# Mutating a nanobody against a RidA family protein

An aspartate in a surface loop marked the site on this target, a RidA family protein from the Terrabacteria group. Beside it ran a helix that mixed charged side chains with leucine and alanine. The binder was a 120-residue nanobody (VHH). All structures and outcomes were computed, and none was measured by experiment.

Target sequence: MKECIGQKPRVPYSAAVKAGGFIFVSGQLPTDANGAVQGGIREQTALCLDKVKAILEEAGSSMDKVVKTTVYITDKADFAAMNEVYVQYFPENRPSRACVVAGLVIDAKIEIEAVALQ

Starting nanobody: QVQLQESGGGLVQPGGSLRLSCTASESILRFTIMGWYRQISGKERELVARIFIRVNLPDYSDSVKGRFTITRDNTKNTVYLQMNSLKRGDTAVYYCNAEKLPSADLYAIWGQGTQVTVSS

The two are predicted to dock like this:
């Protein structure tokens, strides 16, 4: 059974999808409530992960149930600073992770997607 | 309903200082971001300074970096904006802002604004 969370008419995707005992969280971009991207890699990482956390909580799950993250950064020089923030969200029993350098569809330094248990 | 109350605005000469305060009606630890925007007459509202609450990281616009400092006092549910070396171009209505994630979307909360006027 597939359950979509956070569907909006202006975007062609759900914030998350529940299926098969898992929750698949769409890639979160570090846009604030005004749609702006501001700050450096540390601020942008924090905002992406706060959004993942909020989506999981809406879905009845939590950050400690995350089993997989994928982190896209635009500059490999940001890796260490990103990790300094990231570890604060996953202090124990950390999920598996891919972290890669890629271009993003907006002018941001980072995008993060996650998979969690229900 | 979450409410934000600003204070500390006023009239100051160029080169002077002011400190703005913004007190929330609930614990600021429940917010994702808290900070200050300003609206210069005839312009759109712009970011001045903000703090990412969970990681305690301040973020400043280029126009105020080095002159303004954002701080917080969690026990008083208050953030402060210390504005030093004020310029005529800093004249604006300053709005406290908080962002909260009660669901999948950020929810913005705004104060009513406080006037800062820099004139000789």

Numbering ran sequentially along each chain, without an antibody scheme. At the start, the loop aspartate, target Asp32, formed a salt bridge with binder Arg50 in CDR2, and all three CDRs touched the helix. Each step mutated the best design so far, called the incumbent.

## Step 1: Leu101 to Tyr

Against the target, the Leu101 to Tyr form was predicted to perform worse than the incumbent. This CDR3 leucine had rested against Asp50, Lys51 and Ala54 on the target helix. The variant could not be placed reliably, perhaps because a rigid phenol ring was too large for that surface.

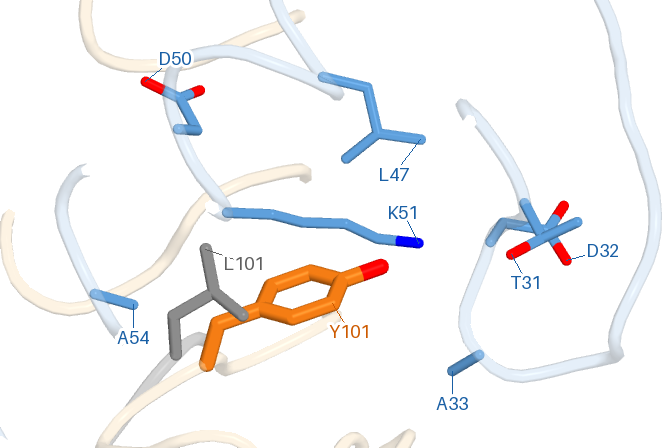
Binder Leu101 to Tyr, with the old side chain gray, the new one orange, and target residues including Asp50, Lys51 and Ala54 blue. Throughout, dashed lines are the polar contacts of just the one model drawn; the text goes by what most predictions agree on, which may be fewer bonds.

## Step 2: Leu57 to Phe and Ala104 to Gly

As a result of Leu57 to Phe and Ala104 to Gly, predicted affinity decreased. In CDR2, Leu57 had touched target Arg42, while the backbone of CDR3 Ala104 had hydrogen-bonded to target Glu58. No dependable binding geometry emerged. Added bulk or a looser backbone could have been responsible, but this step did not separate them.

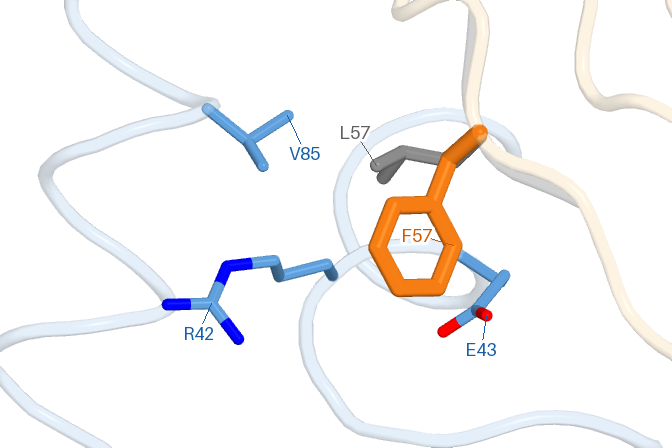
Binder Leu57 to Phe near target Arg42, Glu43 and Val85.

## Step 3: Val55 to Trp

The Val55 to Trp variant was modelled to bind less tightly than the incumbent. Val55, in CDR2, had made nonpolar contact with target Ala46 and Tyr89. With tryptophan the complex became uncertain, suggesting that a spot suited to a small branched side chain lacked room for an indole.

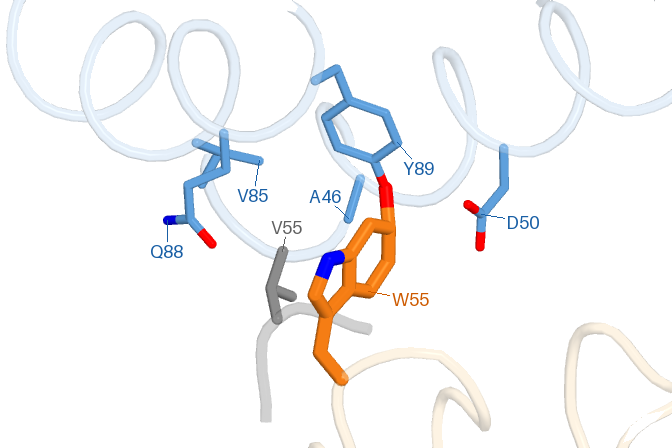
Binder Val55 to Trp near target Ala46, Gln88 and Tyr89.

## Step 4: Glu99 to Asp

Versus the incumbent, the Glu99 to Asp variant was expected to be the weaker binder. Glu99, in CDR3, had touched target Ala33 and hydrogen-bonded to its backbone, despite the nearby negative charge of target Asp32. The variant had no trustworthy placement. Aspartate may have kept the repulsion while losing the reach for that bond.

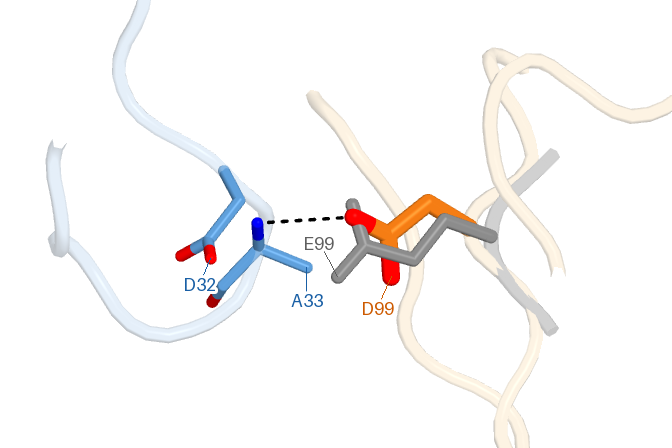
Binder Glu99 to Asp beside target Asp32 and Ala33.

## Step 5: Arg54 to Ser and Glu99 to Ala

The computed outcome of Arg54 to Ser with Glu99 to Ala was no real change in binding, so the incumbent stayed. In CDR2, Arg54 had leaned on target Tyr89, whereas serine hydrogen-bonded to target Asp50. Binder Ala99 held no lasting contact, giving up the bond to target Ala33 but also removing the like charge near target Asp32. Binder Leu57 gained contact with target Glu43. These gains and losses may have cancelled.

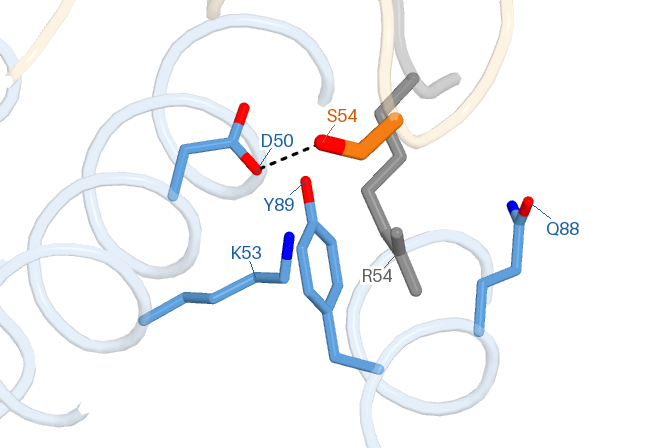
Binder Arg54 to Ser near target Asp50, Lys53 and Tyr89.

## Step 6: Arg50 to Tyr

Introduced into the incumbent, Arg50 to Tyr loosened predicted binding. Besides its salt bridge to target Asp32, the arginine had lain against target Gln38 and hydrogen-bonded to its backbone. The variant gave no reliable complex, plausibly because neutral tyrosine could not replace the charge pairing.

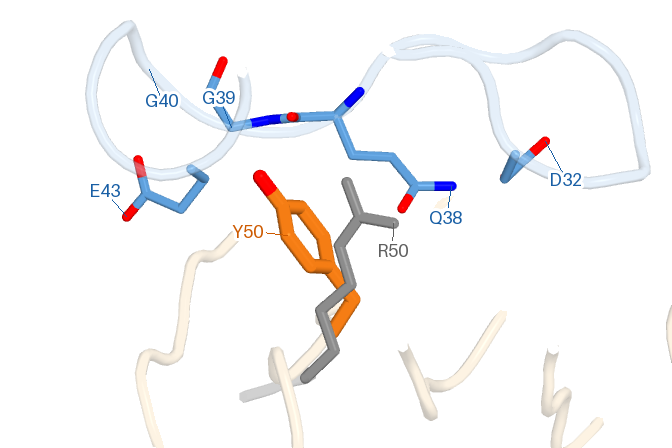
Binder Arg50 to Tyr near target Asp32 and Gln38.

## Step 7: Leu57 to Phe

The Leu57 to Phe form performed worse than the incumbent in the predictions. Leucine's contact with target Arg42 gave way to an uncertain arrangement, possibly because the ring fitted poorly. This mutation was therefore harmful without its partner from step 2, although the effect of Ala104 to Gly remained unknown.

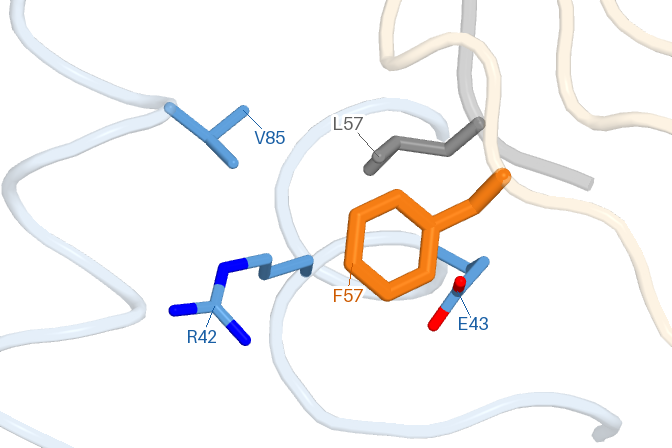
Binder Leu57 to Phe beside target Arg42, Glu43 and Val85.

## Step 8: Arg50 to Pro and Asp59 to Lys

With Arg50 to Pro and Asp59 to Lys, modelled affinity fell. Proline removed the partner of target Asp32 and could also have strained the binder backbone. Asp59, also in CDR2, had touched target Glu43 despite their shared charge. The new contacts could not be established, nor the loss assigned to either mutation.

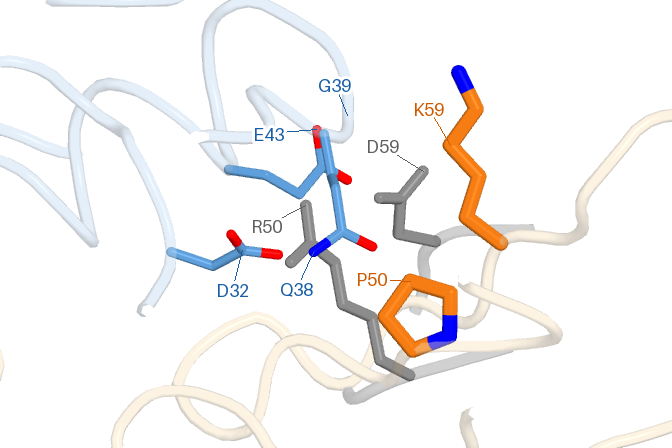
Binder Arg50 to Pro and Asp59 to Lys near target Asp32, Gln38 and Glu43.

## Step 9: Ser103 to Gly

The Ser103 to Gly variant was predicted to bind more tightly and became the incumbent. Ser103, in CDR3, had only grazed target Ala54 and Glu58. Glycine brushed those residues and target Ile55, while binder Leu57 gained contact with target Glu43. Such light contacts explained little. Glycine may have let the loop turn more comfortably against the helix.

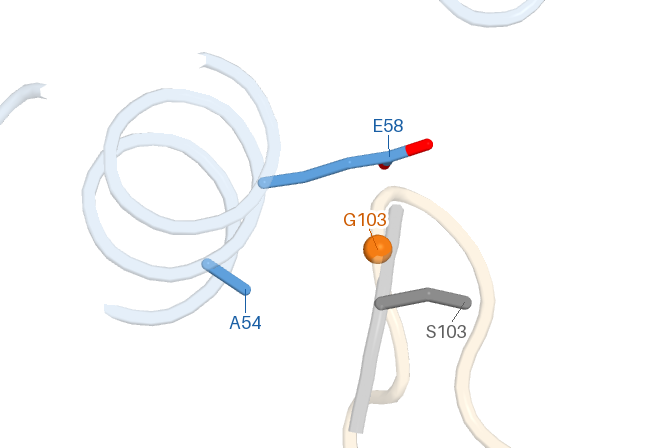
Binder Ser103 to Gly beside target Ala54 and Glu58.

## Step 10: Asp59 to Lys

Versus the new incumbent, the Asp59 to Lys variant was computed to be a much weaker binder. Aspartate had sat against target Glu43, where a positive charge might have seemed a better match, yet lysine left the binding geometry unresolved. Charge pairing did not explain this result. The short side chain may have mattered for local fit.

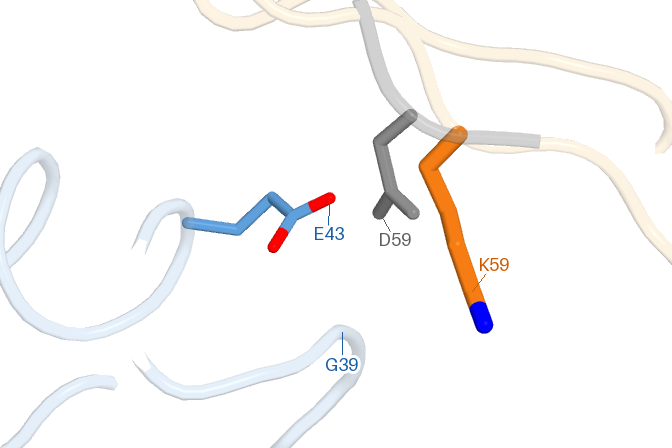
Binder Asp59 to Lys near target Gly39 and Glu43.

## Step 11: Leu101 to Phe

The predicted outcome of Leu101 to Phe was a large loss of binding. No credible arrangement replaced leucine's packing against target Asp50, Lys51 and Ala54. Since phenylalanine lacks the hydroxyl of the tyrosine tried earlier, the ring's size or shape was the likelier shared problem.

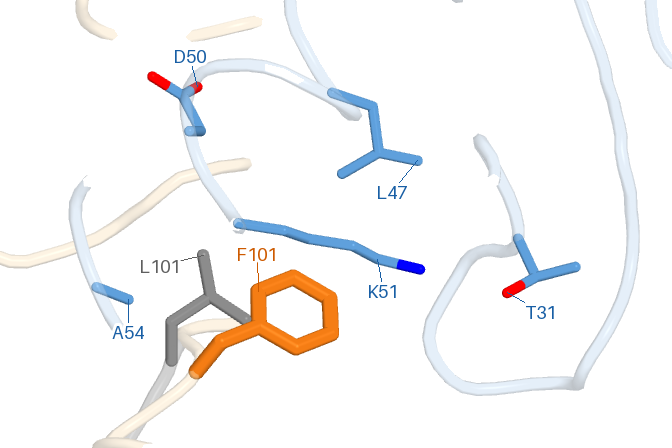
Binder Leu101 to Phe near target Asp50, Lys51 and Ala54.

## Step 12: Leu106 to Phe

Built into the incumbent, Leu106 to Phe greatly tightened modelled binding and was carried forward. This CDR3 leucine had contacted target Asp32, Ala33 and Leu47. Phenylalanine kept the first two and reached target Lys51 in place of Leu47. Its broad face probably filled the space between the target's loop and helix better, with lysine's long hydrocarbon stem offering a surface for the ring.

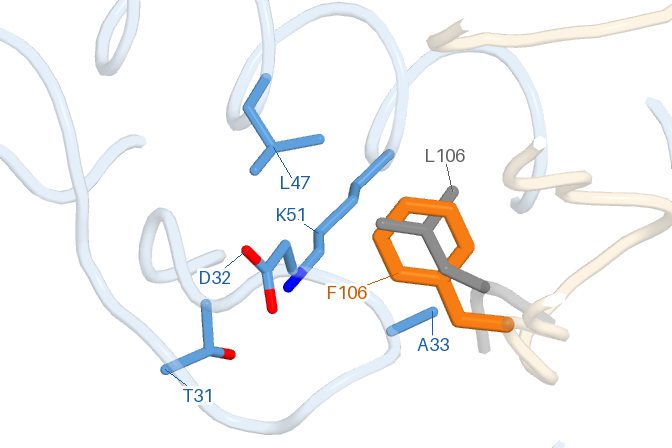
Binder Leu106 to Phe among target Asp32, Ala33, Leu47 and Lys51.

## Step 13: Ala108 to Gly

Against the target, the Ala108 to Gly form was predicted to perform far worse than the incumbent. Ala108, in CDR3, had only skimmed target Ala33 and Asn34, yet the variant could not be positioned with confidence. Those contacts seemed too faint to explain the loss, so alanine may have helped hold the loop's shape.

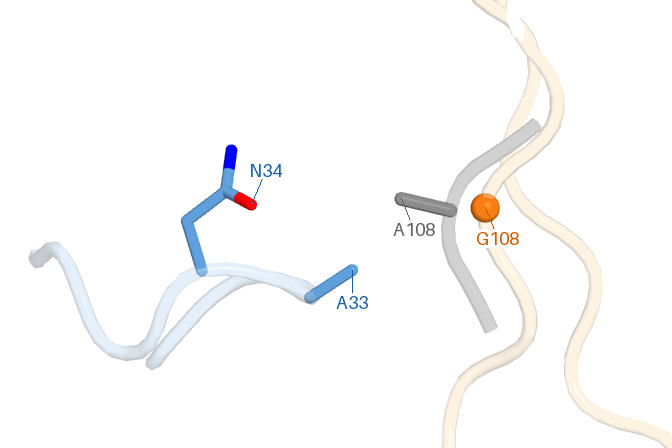
Binder Ala108 to Gly beside target Ala33 and Asn34.

## Step 14: Leu101 to Glu

As a result of Leu101 to Glu, computed affinity dropped sharply. The complex was again poorly defined. Glutamate presumably sacrificed nonpolar packing and brought a negative charge near target Asp50, for which neighbouring Lys51 did not compensate. All three replacements pointed to a need for leucine's combination of shape and hydrophobicity.

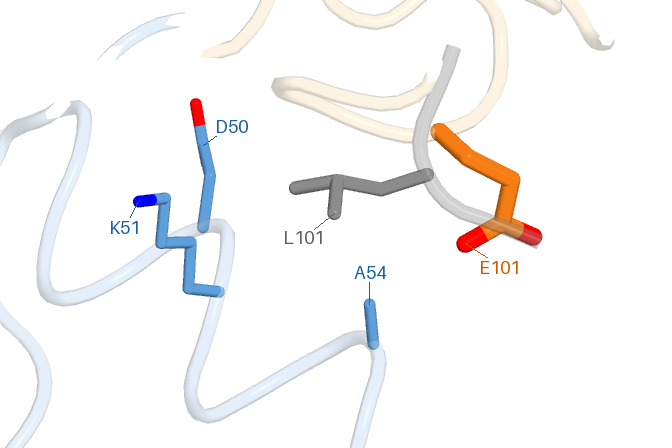
Binder Leu101 to Glu near target Asp50, Lys51 and Ala54.

## Step 15: Ile33 to Val

The Ile33 to Val variant was expected to bind less tightly than the incumbent. Ile33, in CDR1, had packed against target Leu47, but valine, one carbon smaller, made no persistent contact. The salt bridge from binder Arg50 to target Asp32 also disappeared, as did the hydrogen bond from binder Glu99 to target Ala33. One small hydrophobic contact apparently supported the polar network nearby.

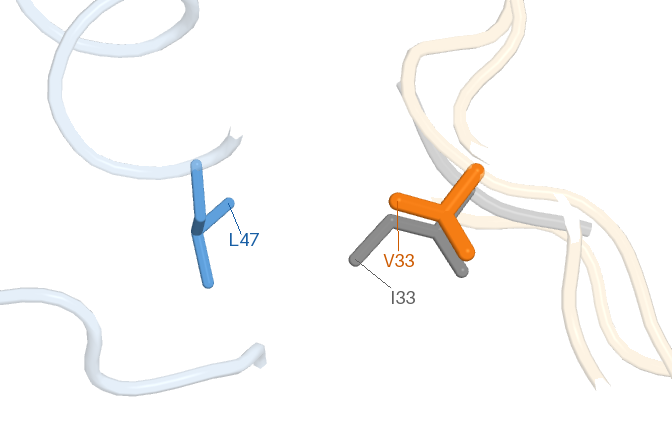
Binder Ile33 to Val beside target Leu47.

## Step 16: Gly103 to Leu

Versus the incumbent, the Gly103 to Leu variant was predicted to be much the weaker binder. Where glycine had lightly met target Ala54, Ile55 and Glu58, leucine pressed against target Ile5 and Glu58. However, binder Ala104 lost its backbone hydrogen bond to target Glu58. Glycine had now outperformed both serine and leucine, suggesting that a side chain here hindered the loop's seating.

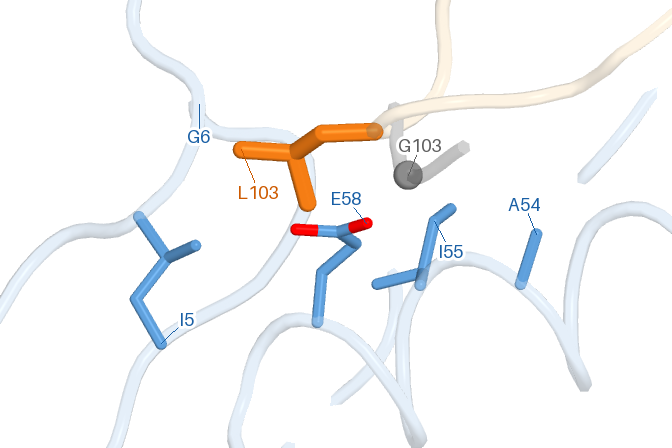
Binder Gly103 to Leu near target Ile5, Ala54, Ile55 and Glu58.

## Step 17: Leu29 to Ser and Pro102 to Val

The computed outcome of Leu29 to Ser with Pro102 to Val was a large gain in binding, and both entered the incumbent. Neither position 29 in CDR1 nor position 102 in CDR3 touched the target consistently, before or after, so contacts did not explain the gain. A change in loop conformation was possible, but neither mutation was tested alone.

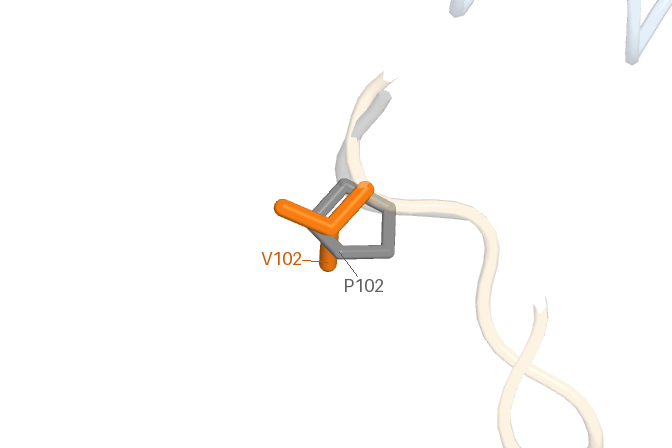
Binder Pro102 to Val, with no target residue near enough to be drawn.

## Step 18: Glu99 to Tyr

Placed in the incumbent, Glu99 to Tyr greatly loosened predicted binding. Glutamate had by now hydrogen-bonded to target Asn34 as well as the Ala33 backbone, and tyrosine retained only packing against Ala33. Binder Ala104 gained contact with target Ile55, but binder Ile33 lost target Leu47, the binder's own framework Leu47 lost target Gln38, and binder Arg50 lost its salt bridge. The bulky ring probably shifted the surrounding interface.

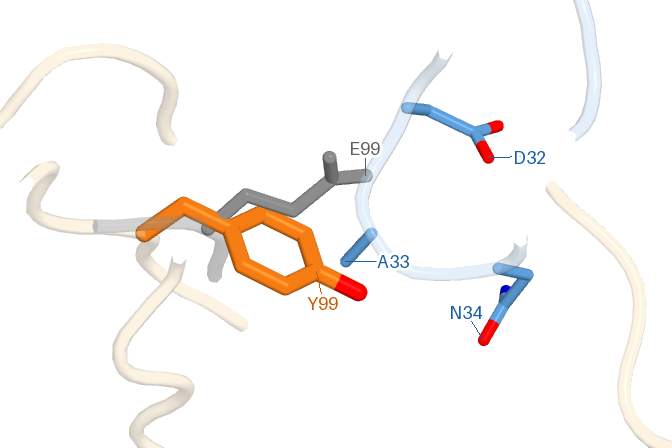
Binder Glu99 to Tyr near target Asp32, Ala33 and Asn34.

## Step 19: Leu57 to Arg

The Leu57 to Arg form was modelled to perform worse than the incumbent. Leucine had lain against target Arg42 and Glu43. Arginine formed a salt bridge with the glutamate but brought a like charge close to target Arg42. Binder Phe52 lost contact with target Ala46, and binder Val55 exchanged target Gln88 for Ala46. Repulsion and repacking may have outweighed the new bridge.

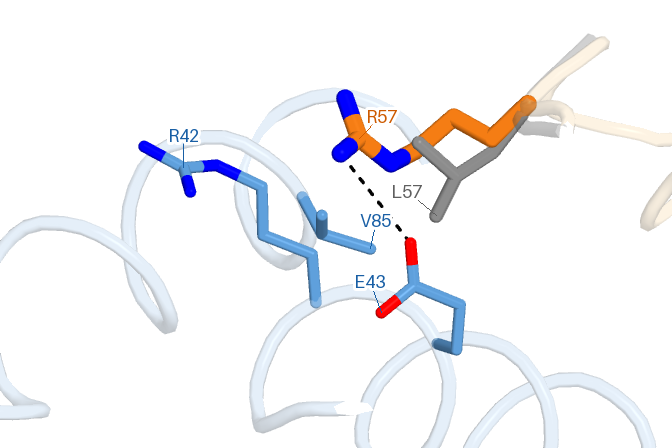
Binder Leu57 to Arg near target Arg42, Glu43 and Val85.

## The final design

The best design emerged from step 17 and carried Leu29 to Ser, Pro102 to Val, Ser103 to Gly and Leu106 to Phe. It was predicted to bind far better than the start, with a confidently modelled interface.

Final nanobody: QVQLQESGGGLVQPGGSLRLSCTASESISRFTIMGWYRQISGKERELVARIFIRVNLPDYSDSVKGRFTITRDNTKNTVYLQMNSLKRGDTAVYYCNAEKLVGADFYAIWGQGTQVTVSS

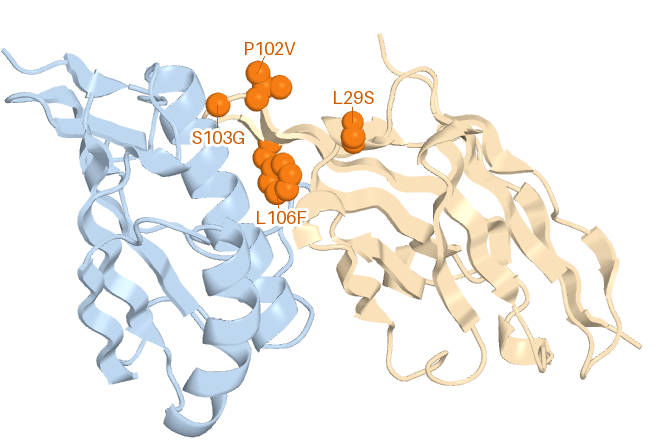
The whole final complex, with the target pale blue, the binder pale orange, and side chains that differ from the start as orange spheres.

## What this target wanted from a binder

At the target loop spanning Asp32 to Gln38, the predictions favored binder Arg50 for its salt bridge, Glu99 for its hydrogen-bonding reach, and an aromatic Phe106. In the final model, that ring touched target Asp32, Ala33, Leu47 and Lys51. Replacing binder Glu99 was tolerated only with alanine, alongside Arg54 to Ser.

Along the target helices, they favored aliphatic binder side chains of closely matched size: Ile33, Val55, Leu57 and Leu101. Final salt bridges also joined binder Arg54 to target Asp50 and binder Asp105 to target Lys8, though neither was tested in isolation. Binder Gly103, Ala108 and the pair of Ser29 and Val102 were favored with little or no contact, possibly through loop shape.

The predictions argued against aromatic rings at binder positions 50, 55, 57, 99 and 101, against trimming Ile33, Ala108 or Glu99 by one carbon, and against bulk at 103. They also disfavored Arg57, Lys59 and Glu101 in the binder, although each had an opposite charge nearby on the target. On this mixed surface, fit appeared to matter more than adding a charge pair.